# Designing a minibinder for a thioesterase domain-containing protein

The target is a thioesterase domain-containing protein from Actinomycetes.

Target sequence: MARITQDDISSLAPYVRTLGVVFEELSAERVRARLPFTVALTTTGGGLHGGALMGLADVVAAVCAMLGGPPDALPATVESSTHFLRPARTDVVATARPLRSGRTTVVEVDVHDGEGVLCARVTQVVSVR

Starting binder sequence: HKIKEAEVNYKDYRVYIRMIKDTPPGIWFRMTYENDKGRNAIGLAYMKEKGRPVYINGDVDPSDEELEILKEAFLEAFKLIQ

Computed backbone of the complex, before any changes:
Amino acid sequence: MARITQDDISSLAPYVRTLGVVFEELSAERVRARLPFTVALTTTGGGLHGGALMGLADVVAAVCAMLGGPPDALPATVESSTHFLRPARTDVVATARPLRSGRTTVVEVDVHDGEGVLCARVTQVVSVR
Amino acid sequence: HKIKEAEVNYKDYRVYIRMIKDTPPGIWFRMTYENDKGRNAIGLAYMKEKGRPVYINGDVDPSDEELEILKEAFLEAFKLIQ
Repeated sequence: MARITQDDISSLAPYVRTLGVVFEELSAERVRARLPFTVALTTTGGGLHGGALMGLADVVAAVCAMLGGPPDALPATVESSTHFLRPARTDVVATARPLRSGRTTVVEVDVHDGEGVLCARVTQVVSVR
Repeated sequence: HKIKEAEVNYKDYRVYIRMIKDTPPGIWFRMTYENDKGRNAIGLAYMKEKGRPVYINGDVDPSDEELEILKEAFLEAFKLIQ
């Protein structure tokens, strides 16, 4: 029987489906997910909306913290800090990894576009108490 | 909802589950299981629409074979939750 799947996460957190997030790697050490470029997610400059990038980062950070967390706690975002570095005009890939594990988990998320350009960097503090 | 925990014996295990949170898509549980080899805990989410538990995390990473038994044990204990 498989561990947690894309469908399981989408059912537990329906916002995953709303954004169109597709998970490619799922572990406590690393979560990688793709956000397809669609017109509905664009901003006035034609790139992906900053809110869409923030939403992608929040999803992968929460899943990363959840998978690494204790069995009696649910993850809750305490703080999210995003630096938007370049416009993203392709599908993007977010890669989350824990910088610190524990009851307060700090997750770093890098968002790269289809050409490997770092478009956003997020540090997210997640409570897993 | 009055009963948020349950205990059953299933195959070689004594199993205890406790509800952590009831959310619209799923109910989150901590499951403790014990046999002659030791005692461990895992986190499971019961998926309301699918009617099945999903393994989230845990003190140890059980084998696929053991996890299948634990999911069956969960479902027996879950019958007692209200």

No experiment stands behind what follows: the structures and binding outcomes are all computed predictions.

## Trial 1: N57M

Binder Asn57, on strand 5, hydrogen-bonds to the backbone of target Met66, Gly69 and Pro70. Changing it to methionine is predicted to weaken binding, so the starting sequence remains the working design.

Met57 rests against target Pro71 without those bonds, and binder Arg30, Ala45 and Met47 also lose packing contacts. This exposed stretch of target backbone probably needs a hydrogen-bonding partner, a role that an amide fills well and methionine cannot.

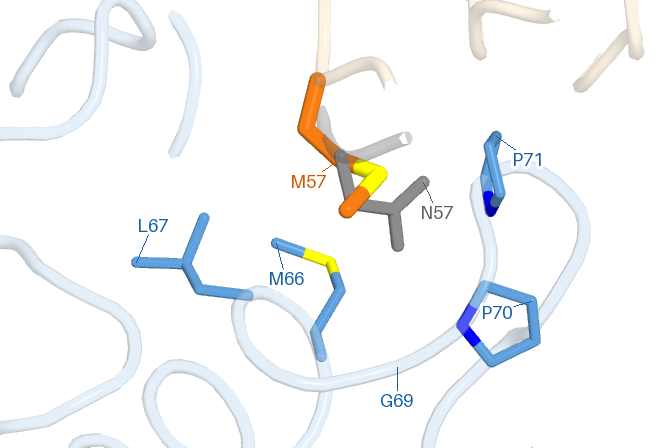
N57M near target Met66, Leu67, Gly69, Pro70 and Pro71, with the old side chain gray, the new one orange and target residues blue. Only one of the repeated predictions is pictured each time, with dashes for its possible hydrogen bonds; a bond that most other predictions lack is treated as absent in the text.

## Trial 2: W28R/G43L/S63L

Binder Trp28, on strand 3, lies against target Leu12, Met66 and Leu74. Binder Gly43 on strand 4 grazes target Pro71, and the binder's loop residue Ser63 grazes target Arg3. The variant is far inferior by the score and is dropped.

No reliable bound arrangement emerges. Putting charged arginine against a hydrophobic patch is a plausible cause, though the other changes may contribute.

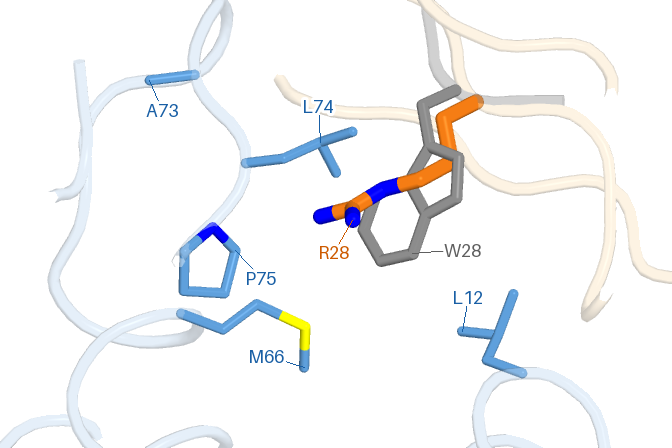
W28R, overlaid on the working design's pose, with target Leu12, Met66, Ala73, Leu74 and Pro75.

## Trial 3: I20E/N57T/D61N

In the binder, Ile20 on strand 2 touches target Asp72, Asn57 bonds to the target backbone, and loop residue Asp61 forms a salt bridge with target Arg3. Together these changes are predicted to weaken binding greatly, and none is kept.

Glu20 still touches target Asp72, bringing like charges together. Thr57 bonds to the backbone of target Leu67 and Gly69, while Asn61 holds target Arg3 with only a hydrogen bond. Poorer charge matching may explain much of the loss.

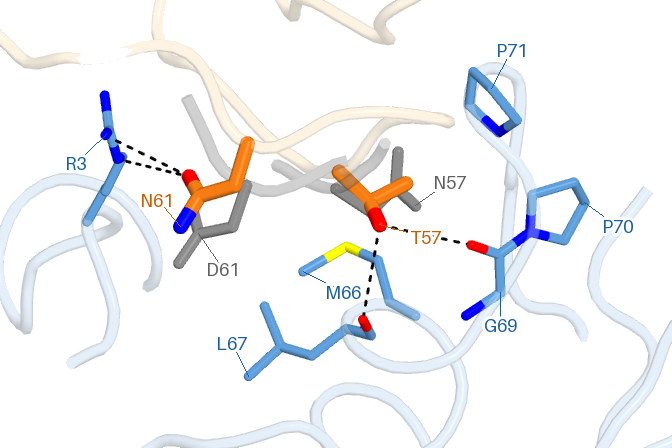
N57T and D61N with target Arg3, Met66, Leu67, Gly69, Pro70 and Pro71.

## Trial 4: G26L/M47S/N57G

Binder Gly26, on strand 3, brushes target Leu12. On strand 4, binder Met47 covers target Asp8, Ser11 and Leu12, while binder Asn57 supplies its bonds to the target backbone. By the score the result is far inferior, and the working design stands.

The modelled complex is too uncertain to read. Serine probably gives up methionine's packing, glycine has no side chain to bond with, and leucine may crowd position 26.

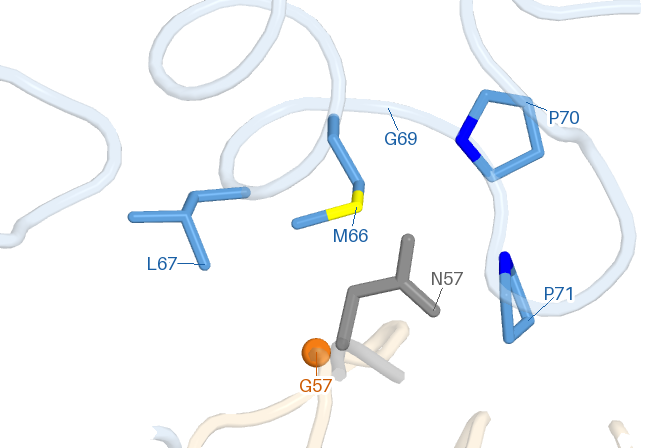
N57G beside target Met66, Leu67, Gly69, Pro70 and Pro71.

## Trial 5: D64P

Asp64, in the binder's first helix, makes a salt bridge with target Arg3. Proline here leaves predicted binding about the same and is not adopted.

Pro64 has no consistent contact with the target. The bridge therefore seems dispensable, perhaps because binder Asp61 also pairs with that arginine.

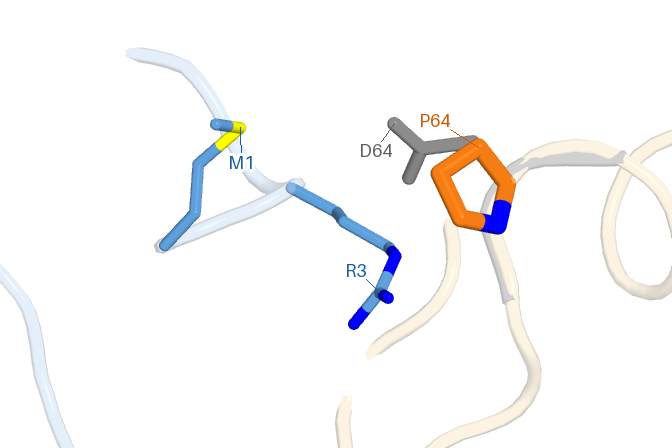
D64P with target Met1 and Arg3.

## Trial 6: F29Y/A41I/I56H

Binder Phe29 on strand 3 and Ala41 on strand 4 only just reach target Pro71, while binder Ile56 on strand 5 presses against target Met66. The combination is predicted to strengthen binding and becomes the working design.

Ile41 now packs against target Pro71, Tyr29 stays marginal, and His56 touches target Ile4 and Met66. Elsewhere, binder Leu44 and Pro53 gain contact with target Met1, although binder Lys50 loses its bridge to target Asp7. Better hydrophobic cover of the proline ring could help, but this trial cannot separate the changes.

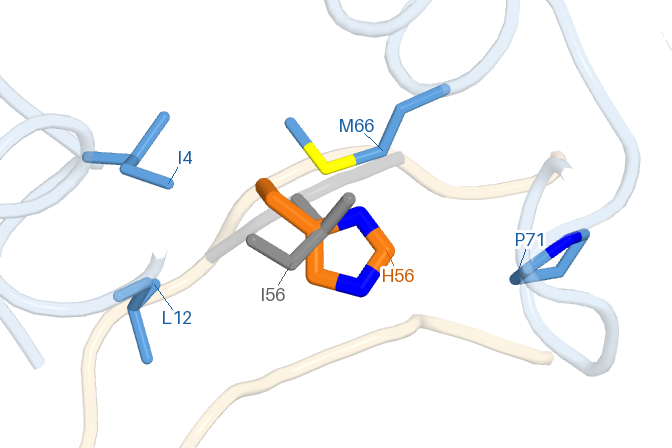
I56H among target Ile4, Leu12, Met66 and Pro71.

## Trial 7: K21A/P25A/K71E

On the binder, Lys21 of strand 2 contacts target Leu74, loop residue Pro25 contacts target Ser11 and Leu12, and Lys71 of helix 1 contacts target Met1. This variant is superior by the score, and all three changes are carried forward.

Ala21 scarcely reaches target Leu74, and Ala25 keeps proline's partners. Glu71 still lies against target Met1 and adds a hydrogen bond to its backbone, while a bridge from binder Arg52 to target Asp8 disappears. An acid may suit the target chain's positive amino terminus better than lysine does, though that change is not tested alone.

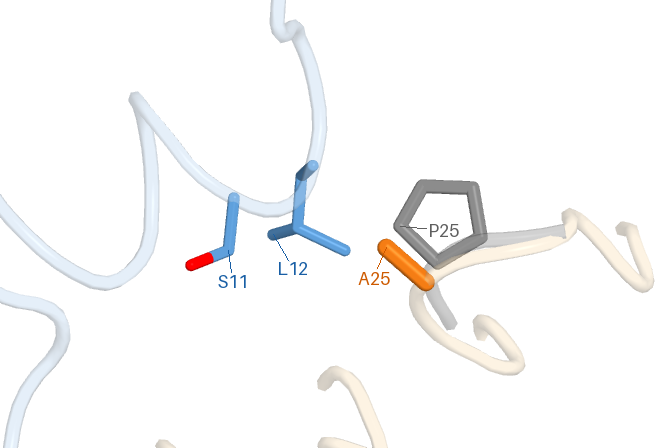
P25A beside target Ser11 and Leu12.

## Trial 8: G26Y/L44Y/P53W

Binder Gly26 sits at the edge of target Leu12, and binder Leu44 and Pro53, on strands 4 and 5, both touch target Met1. Making all three aromatic is predicted to weaken binding sharply, so the working design is retained.

The binder cannot be placed on the target with confidence. The large rings may not fit, or losing glycine and proline may disturb the shape of the sheet.

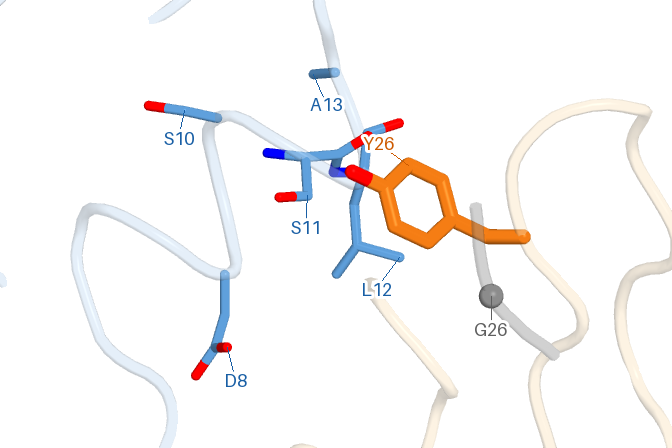
G26Y, overlaid on the working design's pose, with target Asp8, Ser10, Ser11, Leu12 and Ala13.

## Trial 9: W28F

Binder Trp28 spans target Leu12, Met66 and Leu74. With phenylalanine in its place the design is about level by the score, and tryptophan stays.

Phe28 keeps both target leucines but no longer reaches the methionine. A smaller aromatic ring apparently covers enough of this hydrophobic patch.

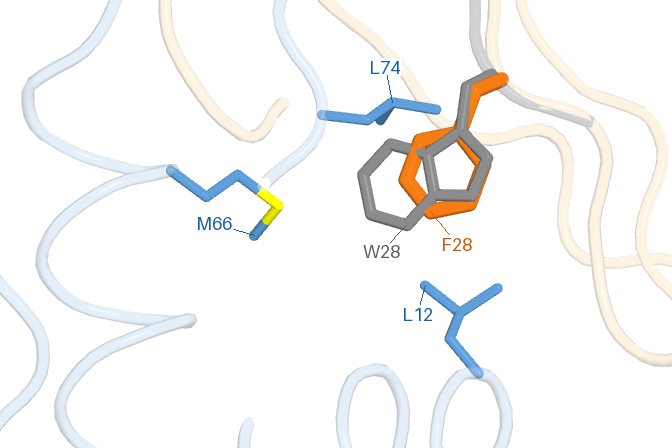
W28F with target Leu12, Met66 and Leu74.

## Trial 10: H56I

In the current working design, binder His56 packs only against target Ile4. Restoring the original isoleucine is predicted to strengthen binding, and the change is kept.

Ile56 returns to target Met66, while binder Asn57 loses a contact with target Pro71. A nonpolar, strand-favoring side chain probably suits this site better than a polar ring. This also suggests that trial 6 gained in spite of I56H: a favorable combination can carry an unfavorable member.

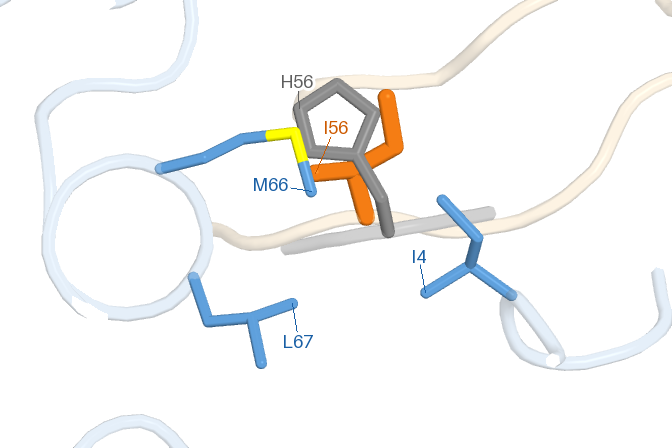
H56I near target Ile4, Met66 and Leu67.

## Trial 11: R18L/A25V/G43Y

Binder Arg18, on strand 2, lightly touches target Asp72. Binder Ala25 lies on target Ser11 and Leu12, and binder Gly43 skims target Pro71. The outcome is far inferior by the score, and the changes are discarded.

Leu18 makes no lasting contact, and Val25 keeps alanine's partners. Tyr43 packs against target Pro71, but binder Ile41 loses that proline and binder Arg30 loses target Asp72. The tyrosine may push this target loop away from its other partners.

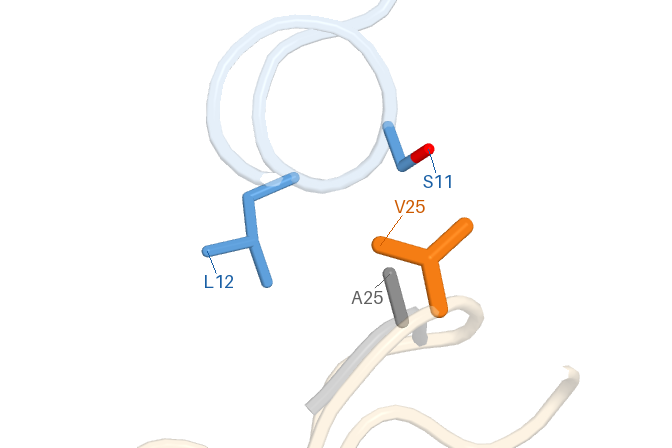
A25V beside target Ser11 and Leu12.

## Trial 12: V54F/D61L/L67M

Binder Val54, on strand 5, nestles against target Ile4 and Asp8, and binder Asp61 pairs with target Arg3. In helix 1, binder Leu67 touches target Met1 and Arg3 and shares a backbone hydrogen bond with that methionine. The changes are predicted to weaken binding greatly and are left behind.

Phe54 trades target Ile4 for Ala2. Leu61 touches target Arg3 without a salt bridge, Met67 keeps only target Met1, and binder Pro62 and Asp64 lose their bonds to the arginine. Unravelling this polar network is a likely cause, possibly compounded by bulk at position 54.

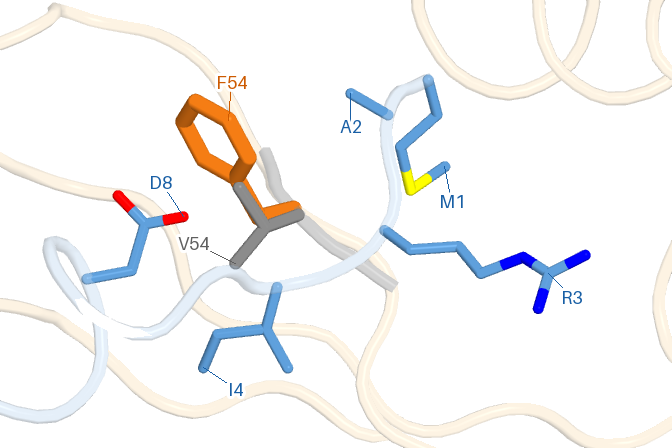
V54F with target Met1, Ala2, Arg3, Ile4 and Asp8.

## Trial 13: R30M/I41F/G43I

These binder positions all face one target loop: Arg30 on strand 3 contacts target Asp72, while Ile41 packs against target Pro71 and Gly43 grazes it. Far inferior by the score, the variant is set aside.

There is no dependable pose to inspect. Removing a positive charge near an aspartate and adding bulk around the proline could both be costly.

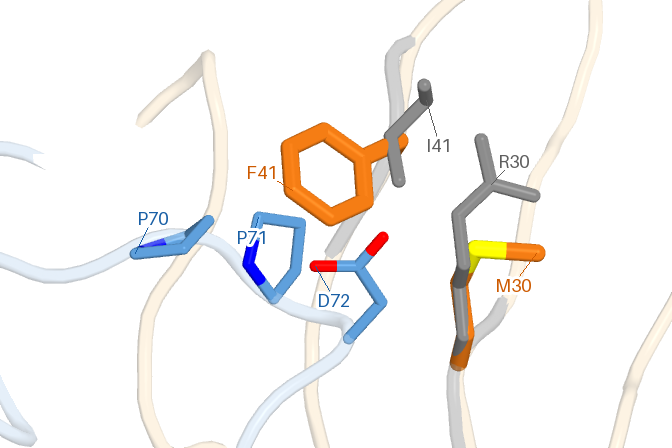
R30M and I41F, overlaid on the working design's pose, with target Pro70, Pro71 and Asp72.

## Trial 14: I41Y/L67M/E71Q

Binder Ile41 covers target Pro71, binder Leu67 meets target Met1 and Arg3, and binder Glu71 bonds to the backbone of target Met1. Predicted binding hardly moves, so the working design is unchanged.

Tyr41 only brushes the proline and Gln71 loses the hydrogen bond, but binder Arg30 gains contact with target Pro71 and a salt bridge to target Asp72. These effects may cancel. Met67 preserves leucine's contacts, which suggests that it was not the main problem in trial 12.

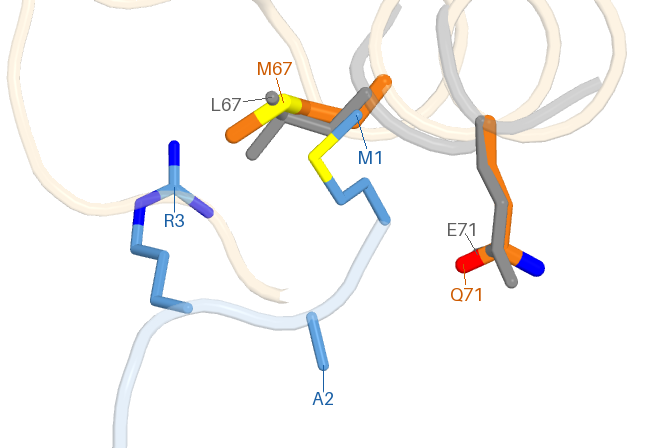
L67M and E71Q near target Met1, Ala2 and Arg3.

## Trial 15: R18K/V54L/I56T

Binder Arg18 lies at the fringe of target Asp72. On the binder's strand 5, Val54 contacts target Ile4 and Asp8, and Ile56 contacts target Met66. This set is predicted to weaken binding by a large margin and is rejected.

Lys18 has no stable contact, Leu54 adds target Ala2, and Thr56 leaves target Met66 for Ile4. That shift resembles the histidine's position before trial 10, again suggesting a preference for a nonpolar residue at 56, although the other changes may share the blame.

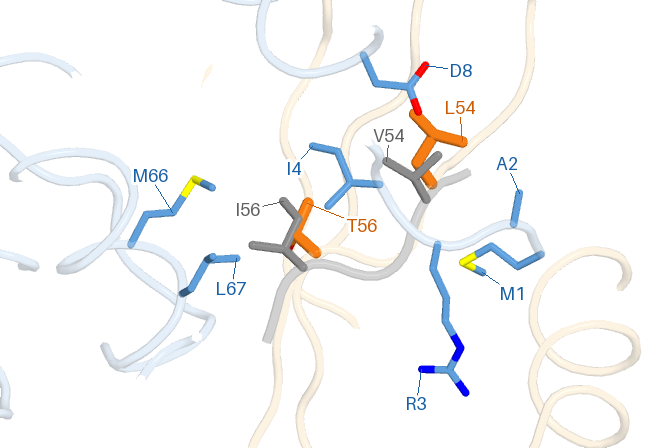
V54L and I56T with target Met1 through Ile4, Asp8, Met66 and Leu67.

## Trial 16: A21G/G43S/D61E

In the working design, binder Ala21 rests on target Leu74, binder Gly43 just reaches target Pro71, and binder Asp61 bridges to target Arg3. The variant is roughly equal by the score and is not taken up.

Gly21 largely lets go of target Leu74, while binder Ile20 shifts from target Asp72 to Ala73 and Leu74. Ser43 packs against target Pro71, and Glu61 retains the salt bridge. Staying small at 43 and acidic at 61 probably helps explain the tolerance.

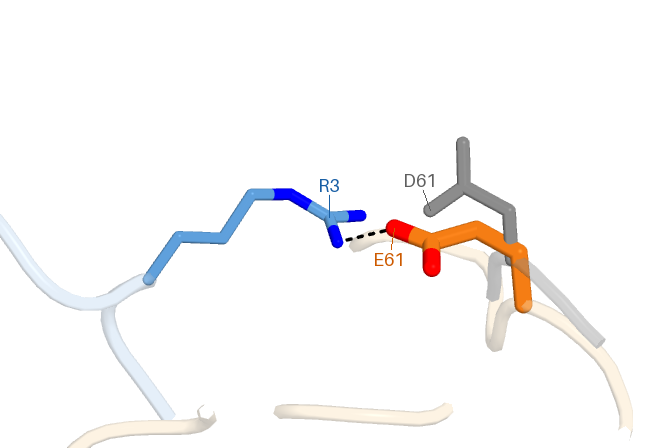
D61E with target Arg3.

## The resulting design

The best design is the one from trial 10, which is far superior to the start by the score and has a confidently predicted interface. It carries K21A/P25A/F29Y/A41I/K71E, with position 56 back at isoleucine.

Final sequence: HKIKEAEVNYKDYRVYIRMIADTPAGIWYRMTYENDKGRNIIGLAYMKEKGRPVYINGDVDPSDEELEILEEAFLEAFKLIQ

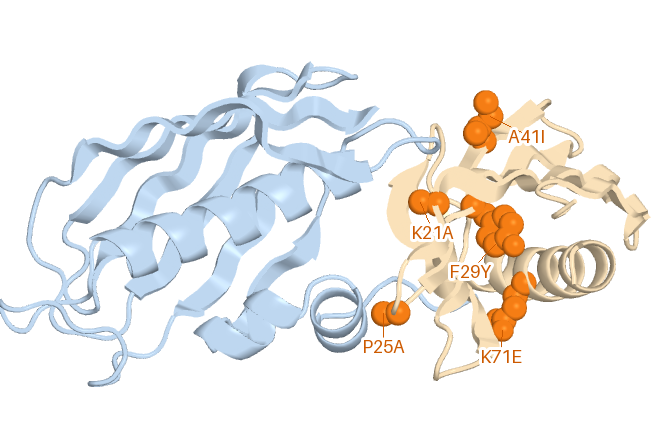
The whole final complex, with the target pale blue, the binder pale orange and side chains that differ from the start as orange spheres.

## What this target wants from a binder

The predictions favor a binder that grips the start of the target chain. Binder Tyr55 pairs backbone to backbone with target Ala2 and Ile4, while binder Leu44, Pro53, Leu67 and Glu71 surround target Met1. Target Arg3 appears to want an acid at binder position 61, either aspartate or glutamate, whereas the acid at 64 is expendable.

Against the hydrophobic patch of target Leu12, Met66 and Leu74, the predictions favor an aromatic ring at binder position 28 and isoleucine at 56. Along target residues 66 to 72, they favor binder Asn57 for hydrogen bonds to the backbone. The best design also sets binder Ile41 against target Pro71 and binder Arg30 beside target Asp72.

Single changes argue against methionine at binder position 57 and histidine at 56. Other warnings come from combined changes and are less certain: the predictions disfavor bulk at binder positions 26 and 43, side chains larger than valine at 54, a positive charge at 28, and an acid at 20 facing target Asp72.